Changes to a minibinder against a CENP-V/GFA domain-containing protein

Target, a CENP-V/GFA domain-containing protein: MTFPIQGSCQCGQVTYKLLSEPLMVVACHCKECQKLSTSAFSITALVNADTVEFNGEMKEWIRVAESGNLNGAKFCPTCGNRIYHFNPAEPDKIKLKPSNLSDTGIIHPVAHVWVSEKQDWYVIPEGVAVYDKQP

Starting binder: GLAARQELERLFAEDPELAPLPREFFERRLDRAEAAGRPMTPEEVRAAFADAKRGFFSLFYPNGSHNYKDNLV

All structures, and all verdicts on whether binding rose, fell or held, were computed rather than measured.

Round 1. N67Q ranked about level with the starting design, which remained the incumbent. The asparagine, in the binder's loop before helix 4, only grazed target W114 and Q134. Glutamine offered the same amide on a longer arm and engaged them no more closely.

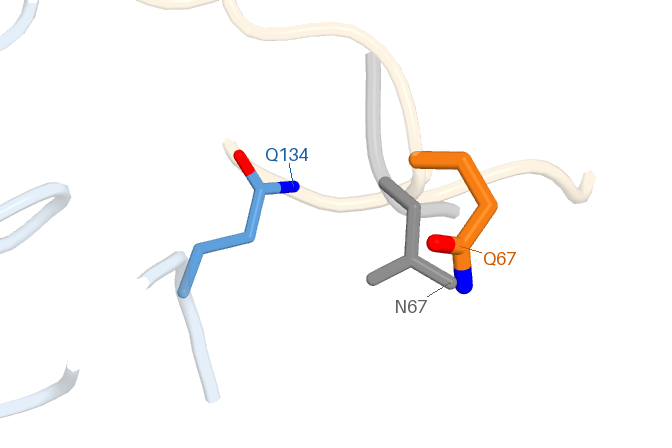
N67Q beside target Q134, with the old side chain gray, the new one orange and the target residue blue. Only one of the repeated predictions is pictured each time, with dashes for its possible hydrogen bonds; the text counts only contacts that most of the models share.

Round 2. With E24K/F60Y, computed binding went down. Binder E24 in helix 2 had merely brushed target G127, whereas F60 in helix 3 had rested against target V113, Q134 and P135. A tyrosine hydroxyl might be awkward on that largely nonpolar patch, but the variant could not be placed reliably, and either change could have been responsible.

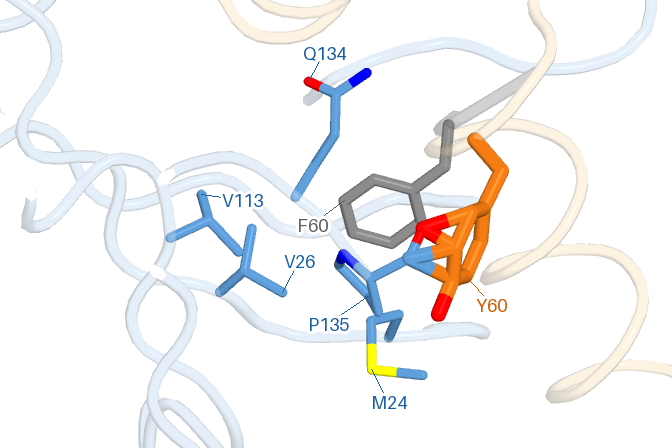
F60Y with target M24, V26, V113, Q134 and P135.

Round 3. D51S/D70Y scored below the incumbent. D51 in helix 3 had touched target L23 and hydrogen-bonded to N48. D70 in helix 4 had lain against target A65, with a hydrogen bond to S67 and a backbone bond to N71. A bulky ring could have upset that polar arrangement, though there was no trustworthy model of the new complex to confirm it.

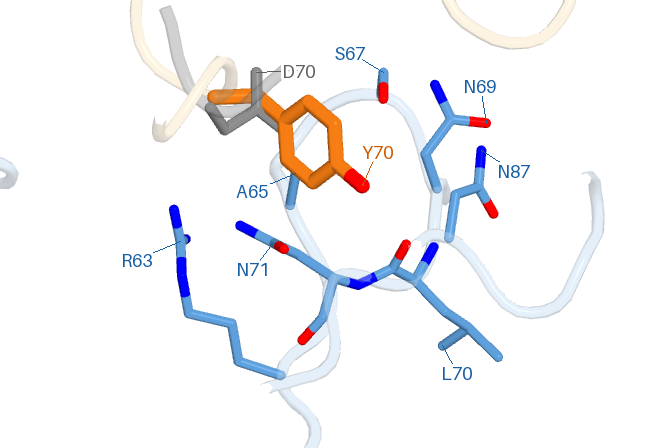
D70Y among target R63, A65, S67, N69 and N71.

Round 4. E24L/F25Q/F57K was expected to be a stronger binder and became the incumbent. In helix 2, L24 found hydrophobic partners in target V110 and V128. Q25 kept the phenylalanine's contacts with target L23, M24 and V110 while hydrogen-bonding to the target backbone at P22 and V25, which a phenyl ring cannot do. Binder R28 also gained bonds to the target backbone at H108 and P109. Position 57 made no lasting contact before or after, so the helix 2 changes seemed the likelier source of the gain.

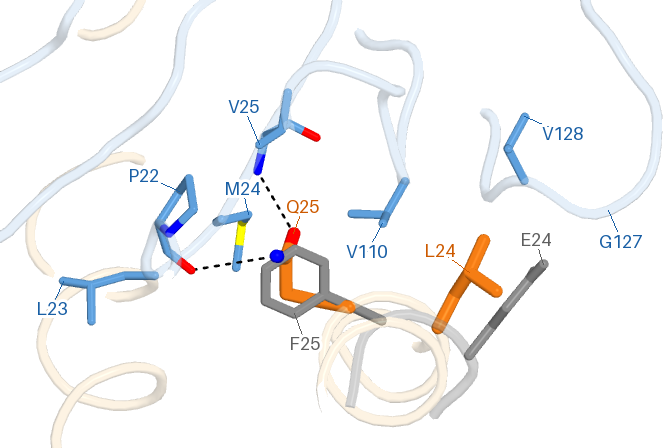
F25Q and E24L with target P22, L23, M24, V25, V110 and V128.

Round 5. K69Q left computed binding essentially unchanged and was not kept. The lysine in helix 4 had lain against target C30 and W114 and formed a salt bridge with E117; glutamine retained only W114. Either the bridge was worth little, or new contacts elsewhere, such as binder P20 against target P135, made up for it.

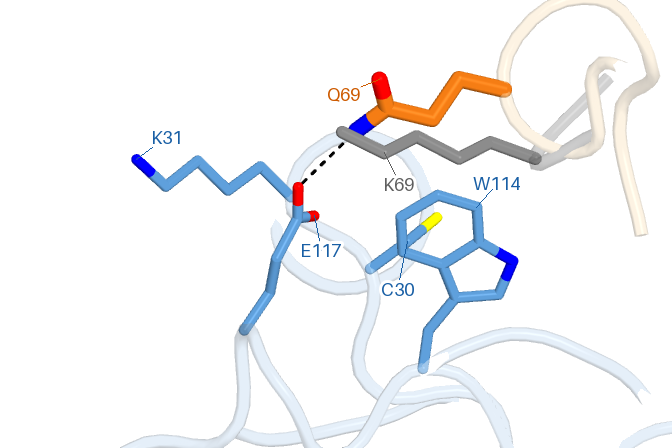
K69Q near target C30, K31, W114 and E117.

Round 6. F12L/L21P ranked better, and both changes were carried forward. Position 12 in helix 1 stayed off the interface. Near the start of helix 2, L21 had touched target V110 and A111, while P21 sat against target M24, A111 and Y131. Proline is well tolerated in a helix's first turn, and its compact ring plausibly suited this surface. Binder F60 also reached target V26, and an unfavorable approach of binder R54 to target K93 disappeared.

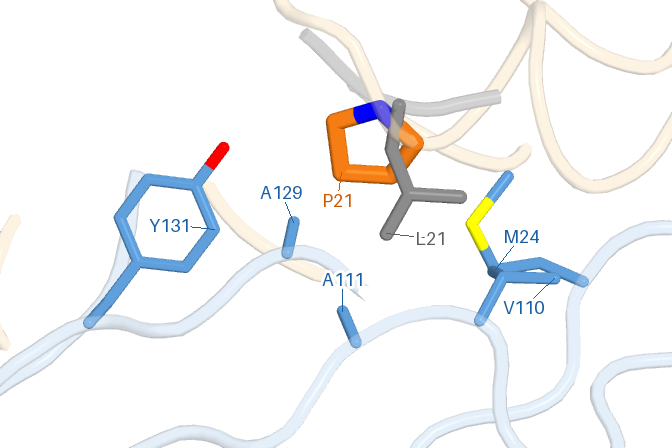
L21P with target M24, V110, A111, A129 and Y131.

Round 7. Q25F/F60L/K69W scored far below the incumbent. F25 kept the packing of Q25 but gave up its bond to the backbone of target V25. L60 held only target P135, where F60 had also covered V26, V113 and Q134. W69 left the lysine's partners behind and just skimmed target R63 and N71. The whole binder shifted on the target, so the cost could not be assigned to any one change.

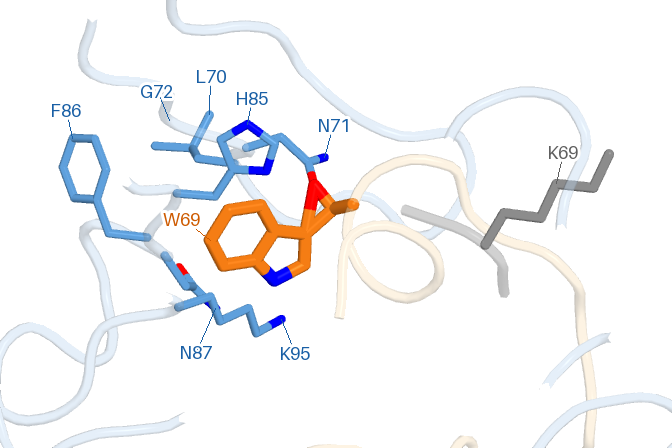
K69W, with the old binder laid onto the new pose, near target L70, N71, H85, N87 and K95.

Round 8. R32A/Y68F was expected to be a weaker binder. R32 in helix 2 had stretched across target M1 and I106 and paired its charge with E21, whereas the short alanine scarcely reached E21. In helix 4, F68 lost the tyrosine's contacts with target E66 and S67, a polar loop that may prefer the hydroxyl. Either loss could have mattered.

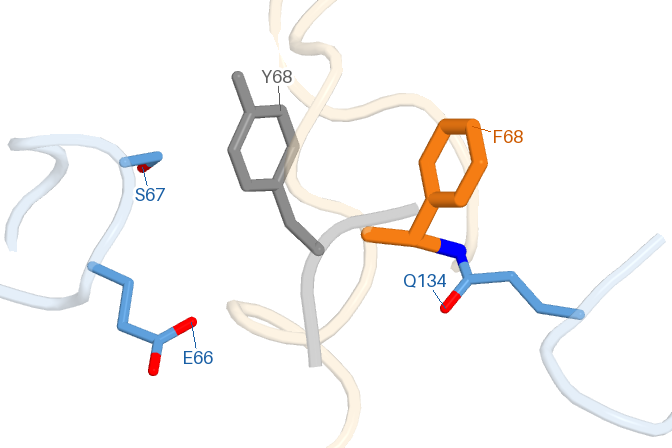
Y68F with target E66, S67 and Q134.

Round 9. L24I/Q25I sent computed binding sharply down. I24 kept target V110 but lost V128, and I25 lost both target L23 and the bond to the V25 backbone. Nearby, binder P21 came away from target A111 and Y131. Isoleucine branches close to the main chain and has no side-chain hydrogen-bonding group, so the pair probably spoiled the seating of helix 2.

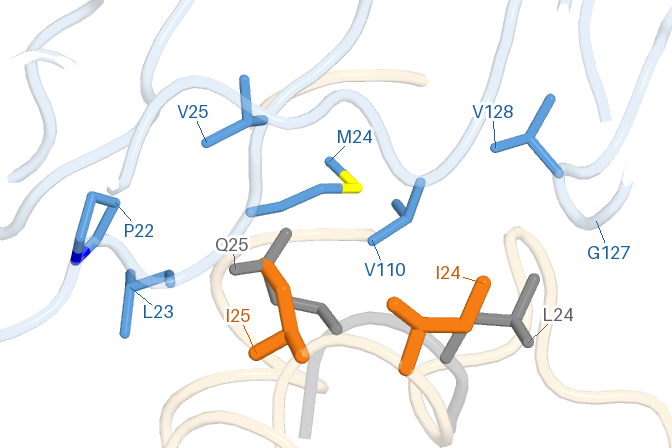
Q25I and L24I with target L23, M24, V25, V110 and V128.

Round 10. L30F/R54E scored above the incumbent and replaced it. Position 30 in helix 2 had no persistent target contact in either form. In helix 3, R54 had lacked a steady partner, but E54 lay against target K93 and formed a salt bridge with it. Matching that positive charge was the most visible explanation, although an effect of F30 within the binder could not be excluded.

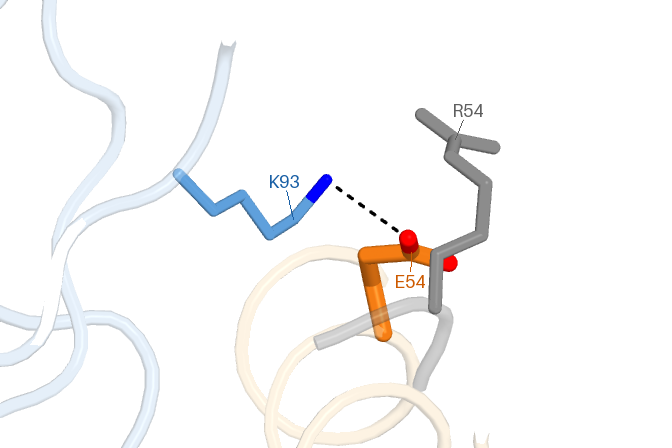
R54E beside target K93.

Round 11. G55W/N67S ranked far worse. The glycine in helix 3 had sat just within reach of target L23, M24 and L46. Tryptophan spread over target L23, L46, V47 and K93 through K95 and hydrogen-bonded to N48, but binder L59 lost target M24 and V26, and binder F60 also lost V26. The ring probably propped the helix away from its seat despite its own extensive contacts. Position 67 remained marginal.

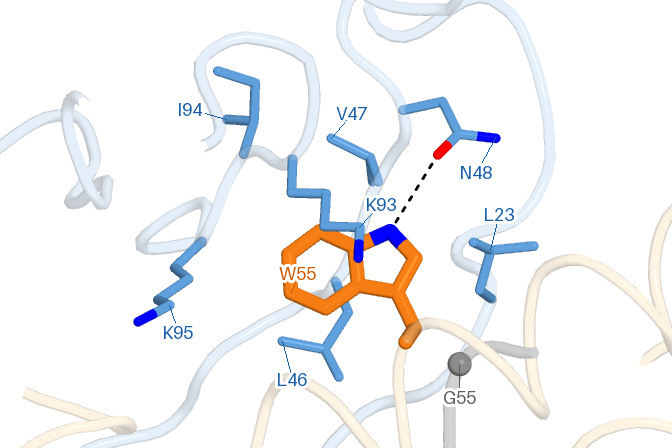
G55W among target L23, L46, V47, N48, K93, I94 and K95.

Round 12. A52I/L72F/V73T scored on a par with the incumbent, which stayed. I52 in helix 3 closed onto target L23. F72 in helix 4 kept target C28 and V113, traded Q134 for V26 and made a backbone bond to K97. At the binder's C-terminus, T73 lost target C33 but hydrogen-bonded to R63. The salt bridge from binder E54 to target K93 also went, so gains and losses may have canceled.

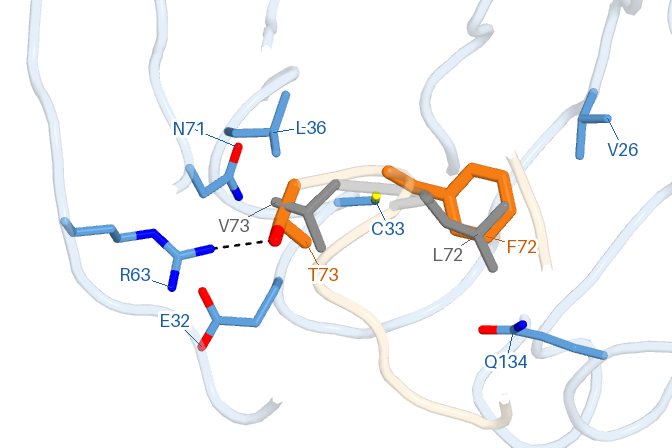
L72F and V73T with target V26, E32, C33, L36, R63 and Q134.

Round 13. For G55I/S58D, computed binding fell steeply. I55 pressed on target L23, L46 and K93, while D58, a turn along helix 3, lost the serine's contact with K93 despite its complementary charge. Binder E54 also lost its salt bridge, and L59 left target M24. As with tryptophan, bulk at position 55 appeared to displace its neighbors.

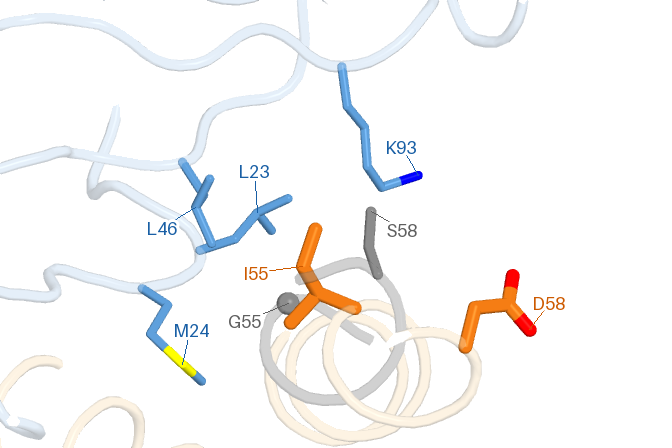
G55I and S58D with target L23, M24, L46 and K93.

Round 14. L59E/H66L was expected to be a much weaker binder. L59 in helix 3 had occupied a hydrophobic patch formed by target M24, V26 and L46. Glutamate abandoned it for a salt bridge with target K95, apparently a poor exchange, and helix 2 lost some packing too. Neither residue at loop position 66 held a steady contact, making L59E the likelier cause.

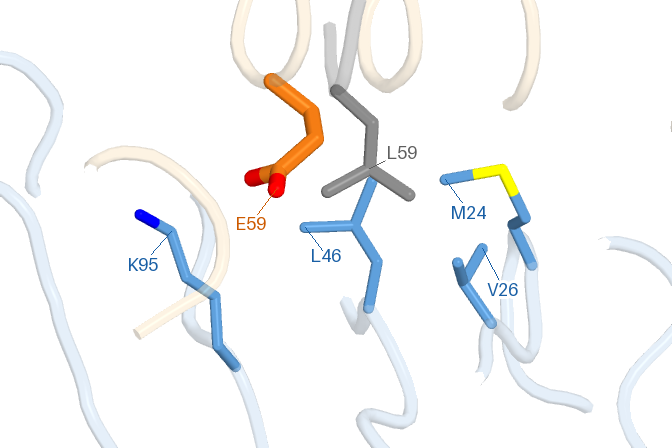
L59E with target M24, V26, L46 and K95.

Round 15. P20L/Q25L/G55L ranked far below the incumbent. P20 in helix 2 had only brushed target A129 and Y131. No dependable arrangement of the new complex emerged, so its contacts could not explain the result. Still, leucine could not supply the side-chain hydrogen bond of Q25, and it again put bulk where glycine had been.

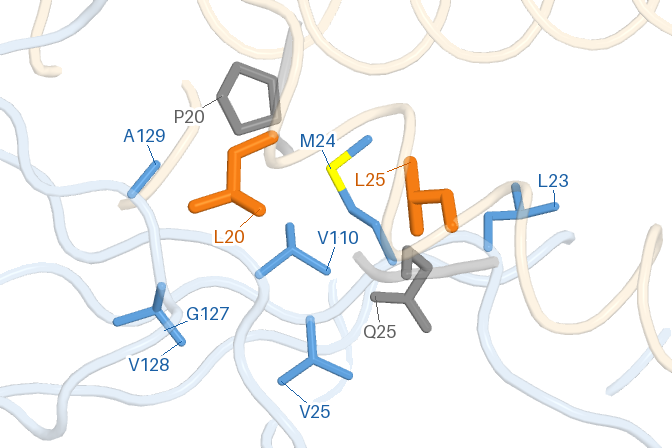
Q25L and P20L with target L23, M24, V25, V110 and A129.

Round 16. Q25R/R29M brought a large drop in computed binding. R25 bonded to the target backbone at P22 and L23 instead of V25, and no longer lay against M24 or V110. Binder P21 lost target M24, A111 and A129 as P20 moved onto that region, suggesting that the long arginine had pushed helix 2 out of position. M29, further along the helix, touched target E21 as R29 had.

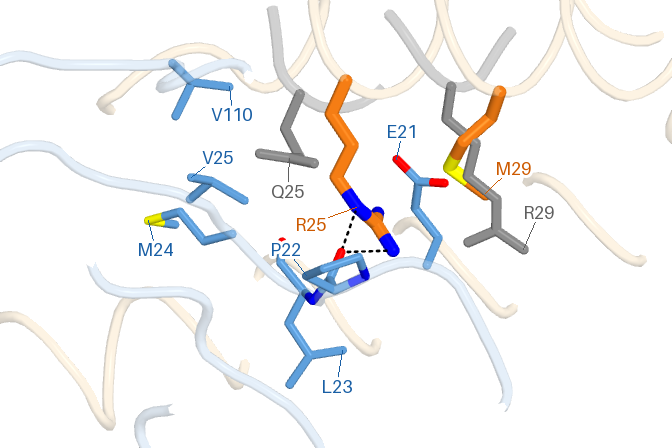
Q25R and R29M with target E21, P22, L23, M24, V25 and V110.

Round 17. With L8K, computed binding went up, and the variant became the incumbent. Neither residue at this helix 1 position made steady contact with the target, and binder L59 actually lost target M24 and L46 while keeping V26. The gain belonged to this change alone, but the contacts did not explain it.

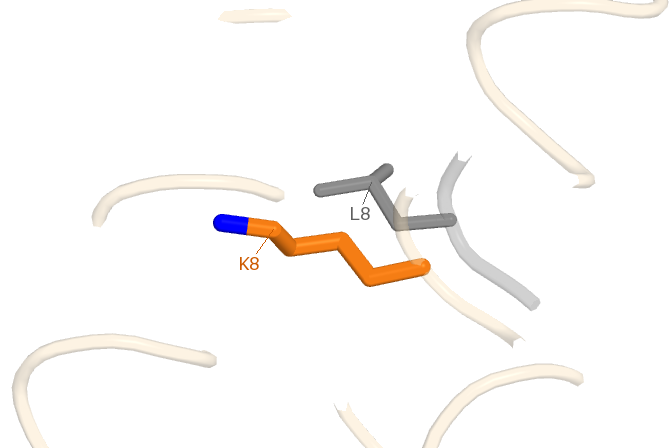
L8K, with no target residue near enough to be drawn.

Round 18. R29Y/L59M/L72P ranked worse. Y29 added target M1 to its contact with E21, and M59 covered target M24 and L46 as well as V26. P72, however, exchanged target C28, V113 and Q134 for V26 and a backbone bond to T44, while binder K69 came off target C30 and W114. Proline lacks the backbone NH needed late in a helix, so distortion of helix 4 may have outweighed the added packing.

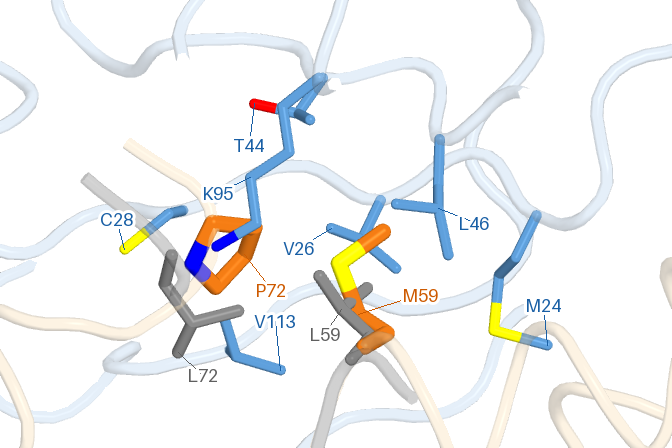
L72P and L59M with target M24, V26, C28, T44, L46 and V113.

Round 19. Q25N/E54R/Y68H scored below the incumbent. The shorter N25 bonded to the target backbone at L23 rather than V25 and kept its packing only against M24. R54 forfeited the salt bridge with target K93, and binder R32 lost target M1 and I106. H68 picked up target S67, which apparently did not compensate.

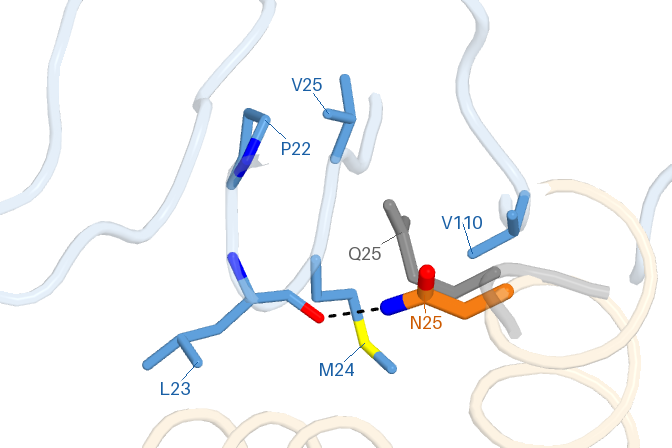
Q25N with target P22, L23, M24, V25 and V110.

The best design was the incumbent from round 17, which carried L8K/F12L/L21P/E24L/F25Q/L30F/R54E/F57K. It ranked far better than the start, and its interface was predicted with confidence.

Final binder: GLAARQEKERLLAEDPELAPPPRLQFERRFDRAEAAGRPMTPEEVRAAFADAKEGFKSLFYPNGSHNYKDNLV

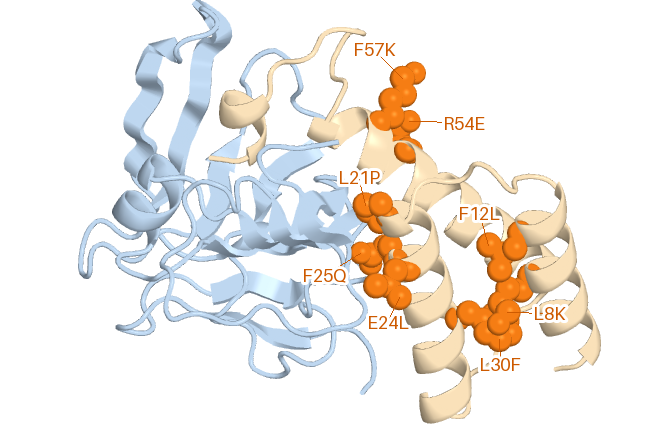
The final complex, with the target pale blue, the binder pale orange and the side chains that differ from the start as orange spheres.

The predictions favored a binder whose helix 2 combined close nonpolar packing with hydrogen bonds to the target backbone. That meant a compact proline at 21 against target M24, A111 and Y131, leucine at 24 against target V110 and V128, and glutamine at 25 reaching target V25. Every variant that replaced Q25 ranked lower, although each carried other changes. Arginines completed this face, R28 bonding to the target backbone at H108 and P109 and R32 pairing with target E21.

On helix 3, they favored glycine at 55, an acid at 54 opposite target K93, leucine at 59 on target V26, and phenylalanine at 60 across target V26, V113, Q134 and P135. Toward the C-terminus, the best design kept a small polar D70 bonded to target S67, a hydrophobic L72 on target C28 and V113, and V73 against target E32, C33 and L36. There was some latitude here, since N67Q, K69Q and A52I/L72F/V73T were each about neutral. Away from the interface, lysine at 8 was preferred for reasons the contacts did not reveal.

The features to avoid, all inferred from combined changes, were bulk at 55, charge at 59, proline at 72, a truncated side chain at 32, and replacement of Q25, F60 or D70. New contacts alone were a poor guide, because several variants that made them also dislodged their neighbors and were predicted to bind more weakly.